A tyrosine at the end of a helix stands out on our target, an immunity repressor protein from Bacillales. The starting design, an 87-residue minibinder, gathers several side chains around its ring.

Target sequence: MLAQRLRFTRKAKKLTQEELAKIVNTTKGTISNYENGHSTPSNEMLSLLADALDTTTDYLLGRTDNPSSTSKTRLPELSEKDERDIAKRLKKFKEEIEKSDGLAFSGEPLSEEARESLIESIEHIFRMTQRINKKYTPKKYSKDE

Starting binder: GRSRRRFRRSIMEFLEKLFKAILKALREGNFKGYSPVDADGYLHEAVEEVVELFKNNLGRVFYRHYPNFTEEDLEDFYDWLEEILDQ

Co-folded model of the target and the binder:
Amino acid sequence: MLAQRLRFTRKAKKLTQEELAKIVNTTKGTISNYENGHSTPSNEMLSLLADALDTTTDYLLGRTDNPSSTSKTRLPELSEKDERDIAKRLKKFKEEIEKSDGLAFSGEPLSEEARESLIESIEHIFRMTQRINKKYTPKKYSKDE
Amino acid sequence: GRSRRRFRRSIMEFLEKLFKAILKALREGNFKGYSPVDADGYLHEAVEEVVELFKNNLGRVFYRHYPNFTEEDLEDFYDWLEEILDQ
């Protein structure tokens, strides 16, 4: 996950491996090894990479799906009611995903790893969708502002 | 082929249900403070952001876990999503 996110984020910033290496004071080969999964950056290097890519270590490590560091356009936080509503909607889709016959590729059921990854992605999508929805709510109608 | 047809049928039906549930959640959300015209405009923008979430998150899952899932398959799915947006 780190390797794929590092590569994607570097390309989104339109940086070559060599350019990123210069910014964080390492070699192109070291960046290549991180992006191919051959080695893992130290906590210090990870912080330097996150700063260089204008993102967070949590995003690069897959702990969040929000690539932004502290941004000027902060998405609203979810309330307890939002969390309950999201959990209710997600439960139905989680049950479908965890049934081996519900989702298949080439007649084969999803692997455990694929099911976990899909569930995490769908949960993230539901959570971000509610936060996006709240983003467009007029401030005078929001009680949590 | 058989593998593409089975994947497309099963996963596409699931993804359509997911996307429609998300559209319903957006319409039932906090757009009530806008006029109907402004609410529709902001809903369109919110749906475009959700489409990008689908691309960024689901595309990676499929590439990571299904080596026979091609970029063309993903583009076909995204084209289908865009058609639903226009309805």
């Amino acid at each position: 996950m780190l390797a794929q996110r590092l590569r994607f984020t570097r390309k989104a910033k339109k940086l070559t491996q060599e350019e990123l290496a210069k910014i964080v004071n390492t070699t192109k080969g070291t960046i290549s090894n991180y992006e191919n999964g051959h080695s893992t950056p130290s906590n210090e290097m990870l912080s330097l990479l996150a700063d260089a890519l204008d993102t967070t270590t949590d995003y690069l490590l897959g702990r969040t799906d929000n690539p932004s560091s502290t941004s000027k356009t902060r998405l609203p936080e979810l309330s307890e009611k939002d969390e309950r509503d999201i959990a209710k909607r997600l439960k139905k889709f989680k049950e479908e995903i965890e049934k081996s016959d519900g989702l298949a590729f080439s007649g084969e059921p999803l692997s455990e790893e694929a099911r976990e990854s899909l569930i995490e992605s769908i949960e993230h999508i539901f959570r971000m969708t509610q936060r996006i929805n709240k983003k467009y709510t007029p401030k005078k109608y929001s009680k949590d502002e | 082929g058989r593998s593409r047809r089975r994947f497309r049928r099963s996963i596409m039906e699931f993804l359509e249900k997911l996307f429609k549930a998300i559209l319903k959640a957006l319409r039932e959300g906090n757009f009530k403070g806008y006029s109907p015209v402004d609410a529709d405009g902001y809903l369109h923008e919110a749906v475009e952001e959700v489409v990008e979430l689908f691309k960024n998150n689901l595309g990676r899952v499929f590439y990571r876990h299904y080596p026979n899932f091609t970029e063309e398959d993903l583009e076909d799915f995204y084209d289908w999503l865009e058609e639903i947006l226009d309805q």

That tyrosine is target Y136. The binder's second helix runs from it along target I132, I125 and S117, while its first helix covers target F93, I122 and F126. All structures and effects here are computed rather than measured, and come from comparing predicted interfaces. Each mutant edits the reference, meaning the best binder so far.

What happens with E to W at position 49, L to Y at position 58 and N to T at position 68? Binder E49 touches target I132, forms a salt bridge with K135 and hydrogen bonds to Y136. Binder L58 rests on target I125, and N68 grazes target F105.

Prediction: Modelled affinity decreases, and the starting design remains the reference. The mutant cannot be placed reliably on the target. Losing the glutamate's polar contacts may matter, but the edits are not separated.

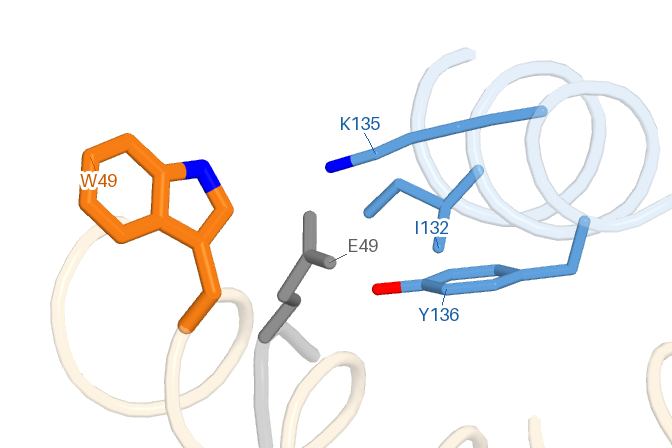
E to W at position 49, overlaid on the earlier pose, with the old side chain gray, the new orange, and target I132, K135 and Y136 blue. Here and below, any dashes link polar atoms that lie close in one sampled model; a bond that most other predictions lack is treated as absent in the text.

What about N to G at position 30, a loop residue with a backbone hydrogen bond to target T137?

Prediction: Computed affinity holds about level, so the reference stays. Glycine makes no lasting contact, suggesting that the bond is dispensable.

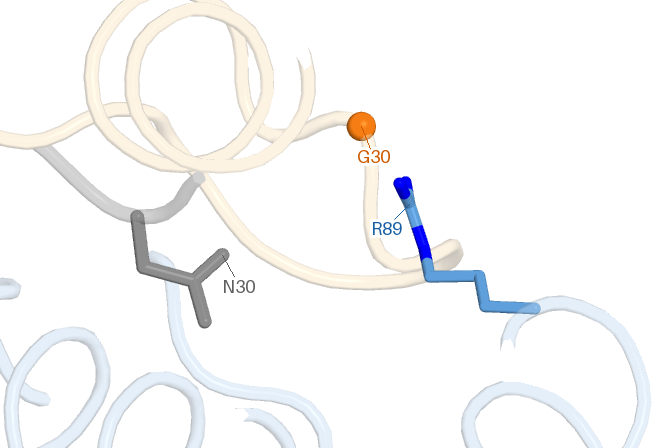
N to G at position 30, overlaid on the new pose, with target R89.

How does N to E at position 57 fare? This second-helix asparagine only brushes target S121 and H124.

Prediction: Predicted affinity increases greatly, and this mutant becomes the reference. Binder E57 hydrogen bonds to target S121 and lies against H124 and I125. The pose shifts, and binder H65 gains a hydrogen bond to target S117. The longer side chain probably reaches a surface that asparagine only approaches.

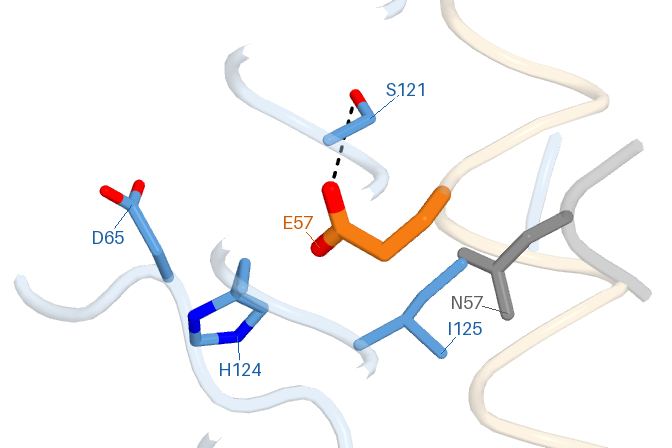
N to E at position 57, with target S121, H124 and I125.

What if we combine A to M at position 46, E to N at position 57 and Y to F at position 66? Binder A46 touches target Y136, E57 holds the contacts just described, and Y66 meets target F105, L110 and A114.

Prediction: The combination decreases predicted affinity and is dropped. In a shifted pose, M46 adds target I132 and N133, but N57 keeps only target I125 and F66 loses target A114. Undoing the glutamate plausibly contributes.

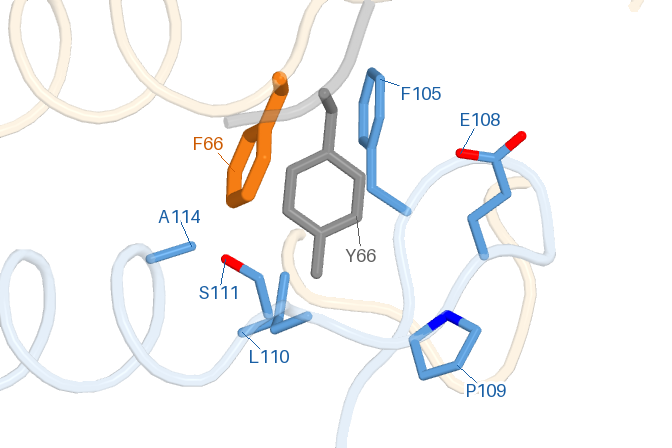
Y to F at position 66, with target residues including F105, L110 and A114.

And A to M at position 46 alone, replacing the alanine against target Y136?

Prediction: Expected affinity decreases, leaving the reference unchanged. Methionine touches target N133 and Y136, while binder I22 loses target T129. The added bulk may disturb nearby packing in this background.

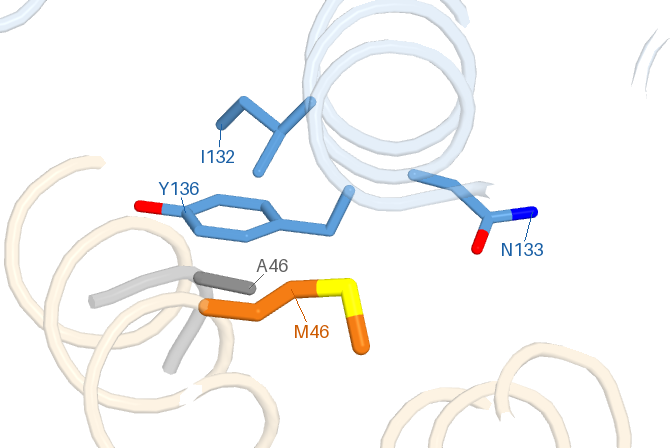
A to M at position 46, with target I132, N133 and Y136.

What follows from R to F at position 9 with V to L at position 61? Binder R9 skims target K99, D101, L103 and A104, and V61 sits against target S117 and L118.

Prediction: There is little change in predicted affinity, and neither edit is kept. F9 grazes target A104, and L61 keeps the valine's partners. The pose shifts and binder E57 loses its hydrogen bond to target S121, so that bond alone may not explain the glutamate's benefit.

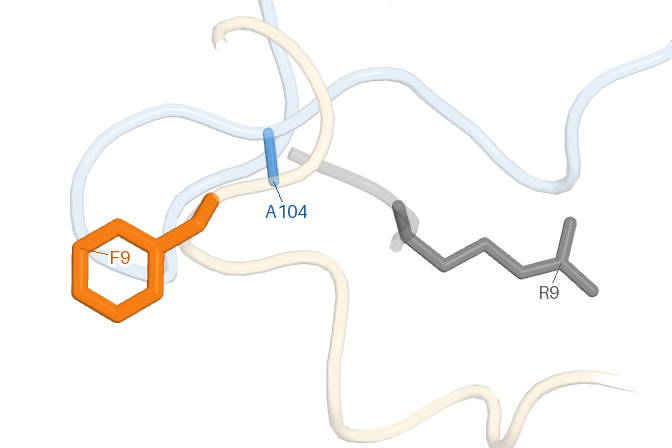
R to F at position 9, overlaid on the new pose, with target A104.

How about A to E at position 46 with N to R at position 68? The alanine touches target Y136, while the asparagine has no steady partner.

Prediction: Modelled affinity stays about the same, and the reference stands. E46 still meets target Y136, and R68 finds no partner, so neither adds a contact.

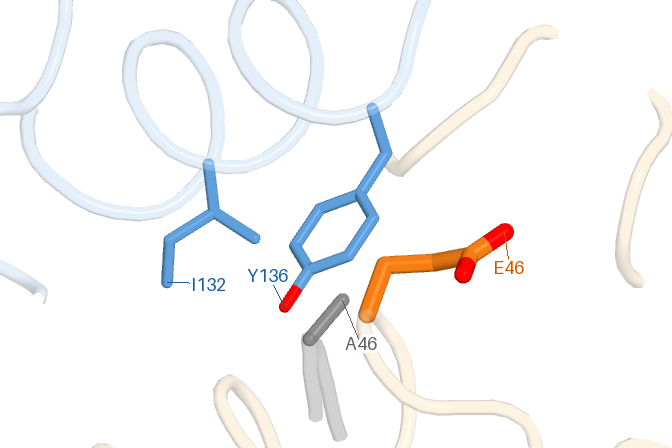
A to E at position 46, with target I132 and Y136.

What do you expect from F to R at position 31 with A to M at position 46? Both old residues lean on target Y136.

Prediction: Computed affinity increases, and both edits enter the reference. R31 merely brushes target P138, while M46 lies against target I132 and Y136. Since methionine alone is unfavorable, removing the phenylalanine may give it room. Arginine is never tested alone, however, and could help independently.

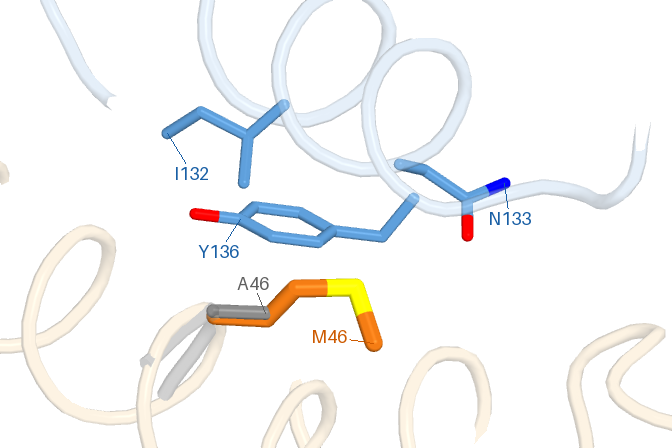
A to M at position 46, with target I132, N133 and Y136.

Where does M to F at position 46 lead, given the methionine's contacts with target I132 and Y136?

Prediction: Predicted affinity decreases sharply, so methionine stays. No dependable pose emerges. Perhaps a rigid ring cannot fit a space that accepts alanine or a flexible chain.

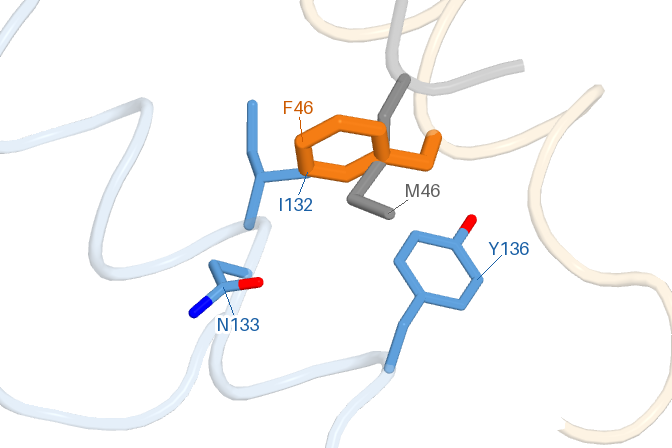
M to F at position 46, with target I132, N133 and Y136.

What comes of I to L at position 22, A to I at position 25 and Y to F at position 66? Binder I22 touches target F126 and T129, A25 has no regular partner, and Y66 meets target F105, E108, L110 and A114.

Prediction: Expected affinity hardly moves, and the reference is retained. L22 adds target I125, and I25 reaches target R89, F126, T129 and N133, but F66 keeps only target F105 and L110. Gains and losses in the shifted pose may cancel.

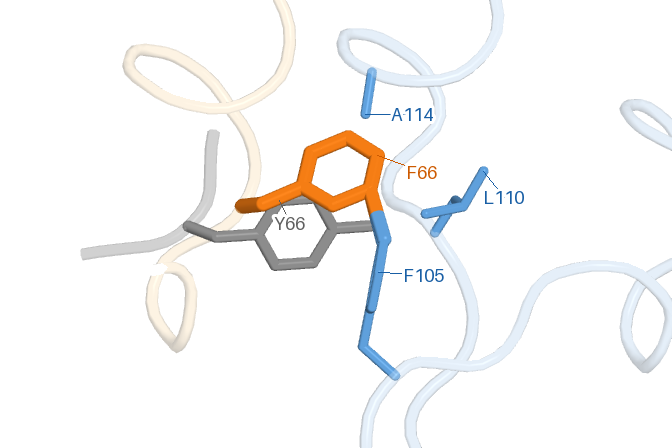
Y to F at position 66, overlaid on the new pose, with target F105, L110 and A114.

What about A to E at position 21, N to E at position 56 and L to M at position 58? Of the old residues, only the leucine has a steady partner, target I125.

Prediction: This mutant increases predicted affinity, and all three edits carry forward. E21 forms a salt bridge with target K92 and touches F93, E56 stays unengaged, and M58 meets target L118 instead of I125. The charge pair or the rearranged hydrophobic packing could be responsible, but neither is isolated.

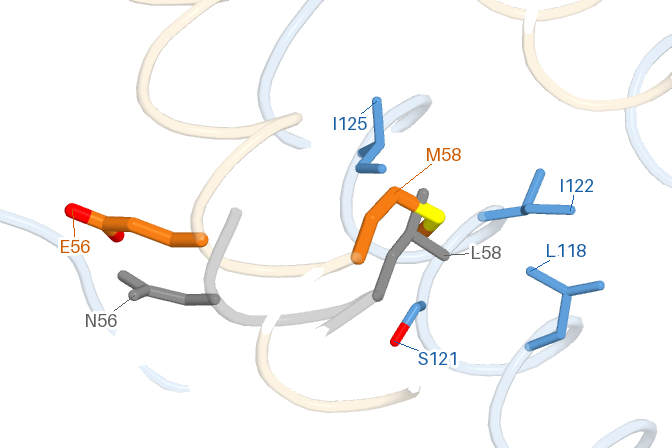
L to M at position 58 and N to E at position 56, with target L118, S121, I122 and I125.

How do S to D at position 10 and I to L at position 22 fare together? The serine grazes target L103 and A104, and the isoleucine rests on target F126.

Prediction: Modelled affinity is essentially unchanged, and both edits are set aside. D10 brushes target A104, while L22 adds target I125 and T129. Broader contact need not make a better interface.

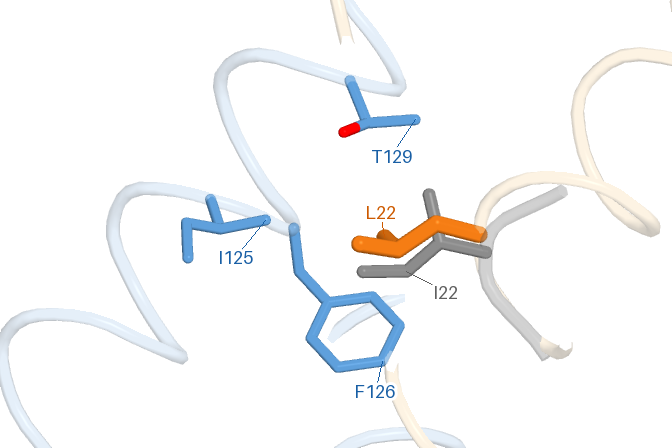
I to L at position 22, overlaid on the new pose, with target I125, F126 and T129.

And A to I at position 25 alone, where alanine makes no lasting target contact?

Prediction: No clear change in computed affinity follows, so alanine stays. Isoleucine reaches target R89, F126, T129 and N133, but binder K17, E45 and M46 each lose some packing, possibly offsetting the gain.

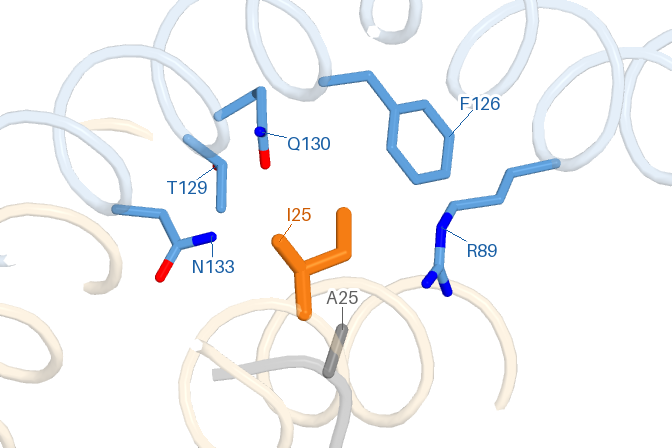
A to I at position 25, with target R89, F126, T129, Q130 and N133.

What happens with I to L at position 11, F to H at position 62 and R to M at position 64? Binder I11 shares a backbone hydrogen bond with target A104 and nestles against A104, F105 and L110. Binder F62 also meets target F105, and R64 skims target S117.

Prediction: A large decrease in predicted affinity leaves the reference in place. L11 keeps only target F105, H62 loses steady contact, and M64 still skims target S117. A looser hold on the target's hydrophobic loop is a likely cause, though no single edit can be blamed.

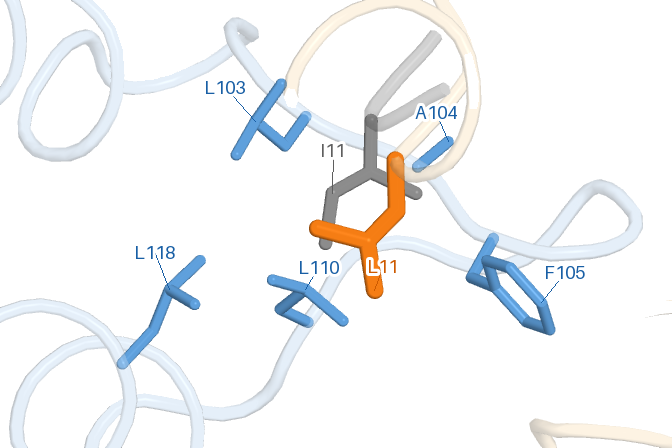
I to L at position 11, overlaid on the new pose, with target residues including A104, F105 and L110.

What of Y to V at position 42 with E to N at position 57? The tyrosine touches target Y136, and the glutamate engages target S121, H124 and I125.

Prediction: Expected affinity decreases steeply, and the mutant is discarded. V42 still touches target Y136, while N57 loses target S121 and H124. This fits the earlier results at position 57, although the smaller valine may also contribute.

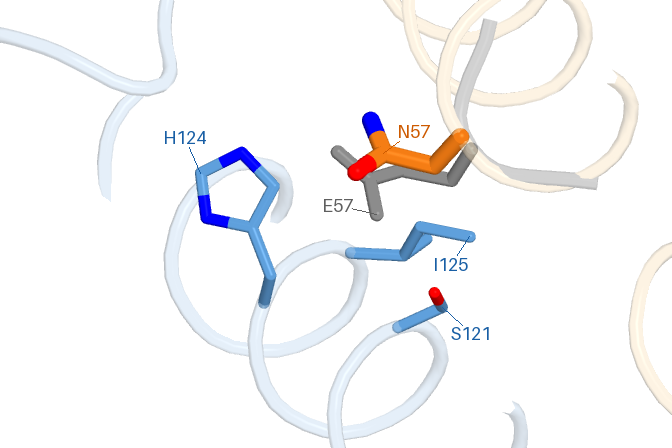
E to N at position 57, overlaid on the new pose, with target S121, H124 and I125.

What does S to D at position 10 do alone, where serine lightly touches target L103 and A104?

Prediction: It leaves predicted affinity about where it is, and serine stays. Aspartate makes the same glancing contacts, probably too slight to matter.

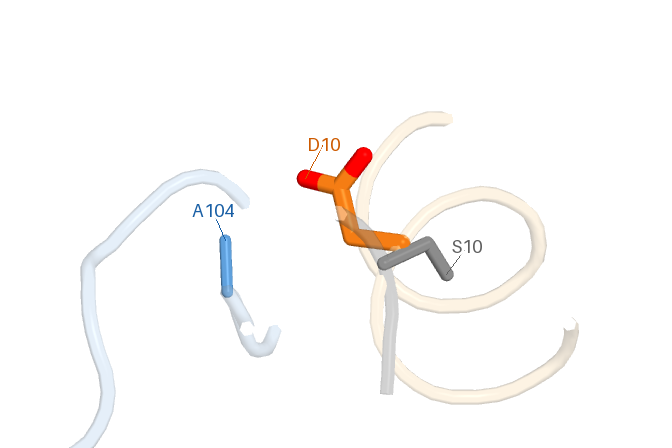
S to D at position 10, with target A104.

The best design is therefore the reference carrying E21, R31, M46, E56, E57 and M58. Its interface is confidently modelled, and its predicted affinity is far above the starting design's.

Final binder: GRSRRRFRRSIMEFLEKLFKEILKALREGNRKGYSPVDADGYLHEMVEEVVELFKEEMGRVFYRHYPNFTEEDLEDFYDWLEEILDQ

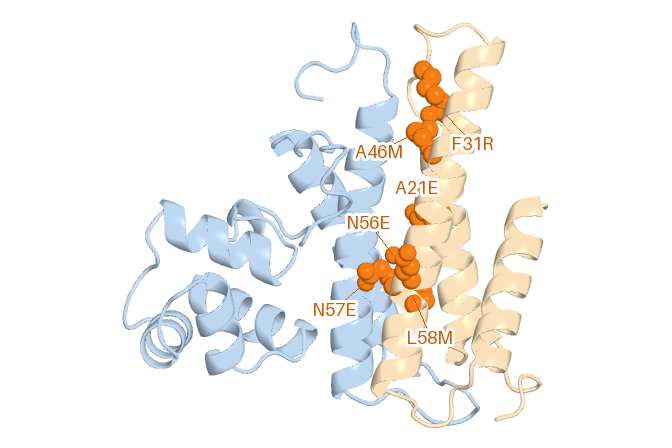
The final complex, with the target pale blue, the binder pale orange and the side chains that differ from the start as orange spheres.

So what does this target want? The predictions most clearly favor glutamate at binder position 57, facing target S121, H124 and I125. Around target Y136, they favor flexible M46 together with R31, alongside the binder's original Y42 and E49, the latter paired with target K135. At the target's F105 loop, they favor keeping branched I11 and aromatic F62. The best model also covers target F93 and I122 with hydrophobic F14 and L18, which remain untested, and includes E21 against target K92 and M58 against target L118, supported only as part of a group.

The predictions disfavor asparagine at binder position 57, phenylalanine at 46, and methionine at 46 while F31 remains. Extra hydrophobic contact from positions 22 and 25, or a negative charge at 10, brings no clear predicted gain.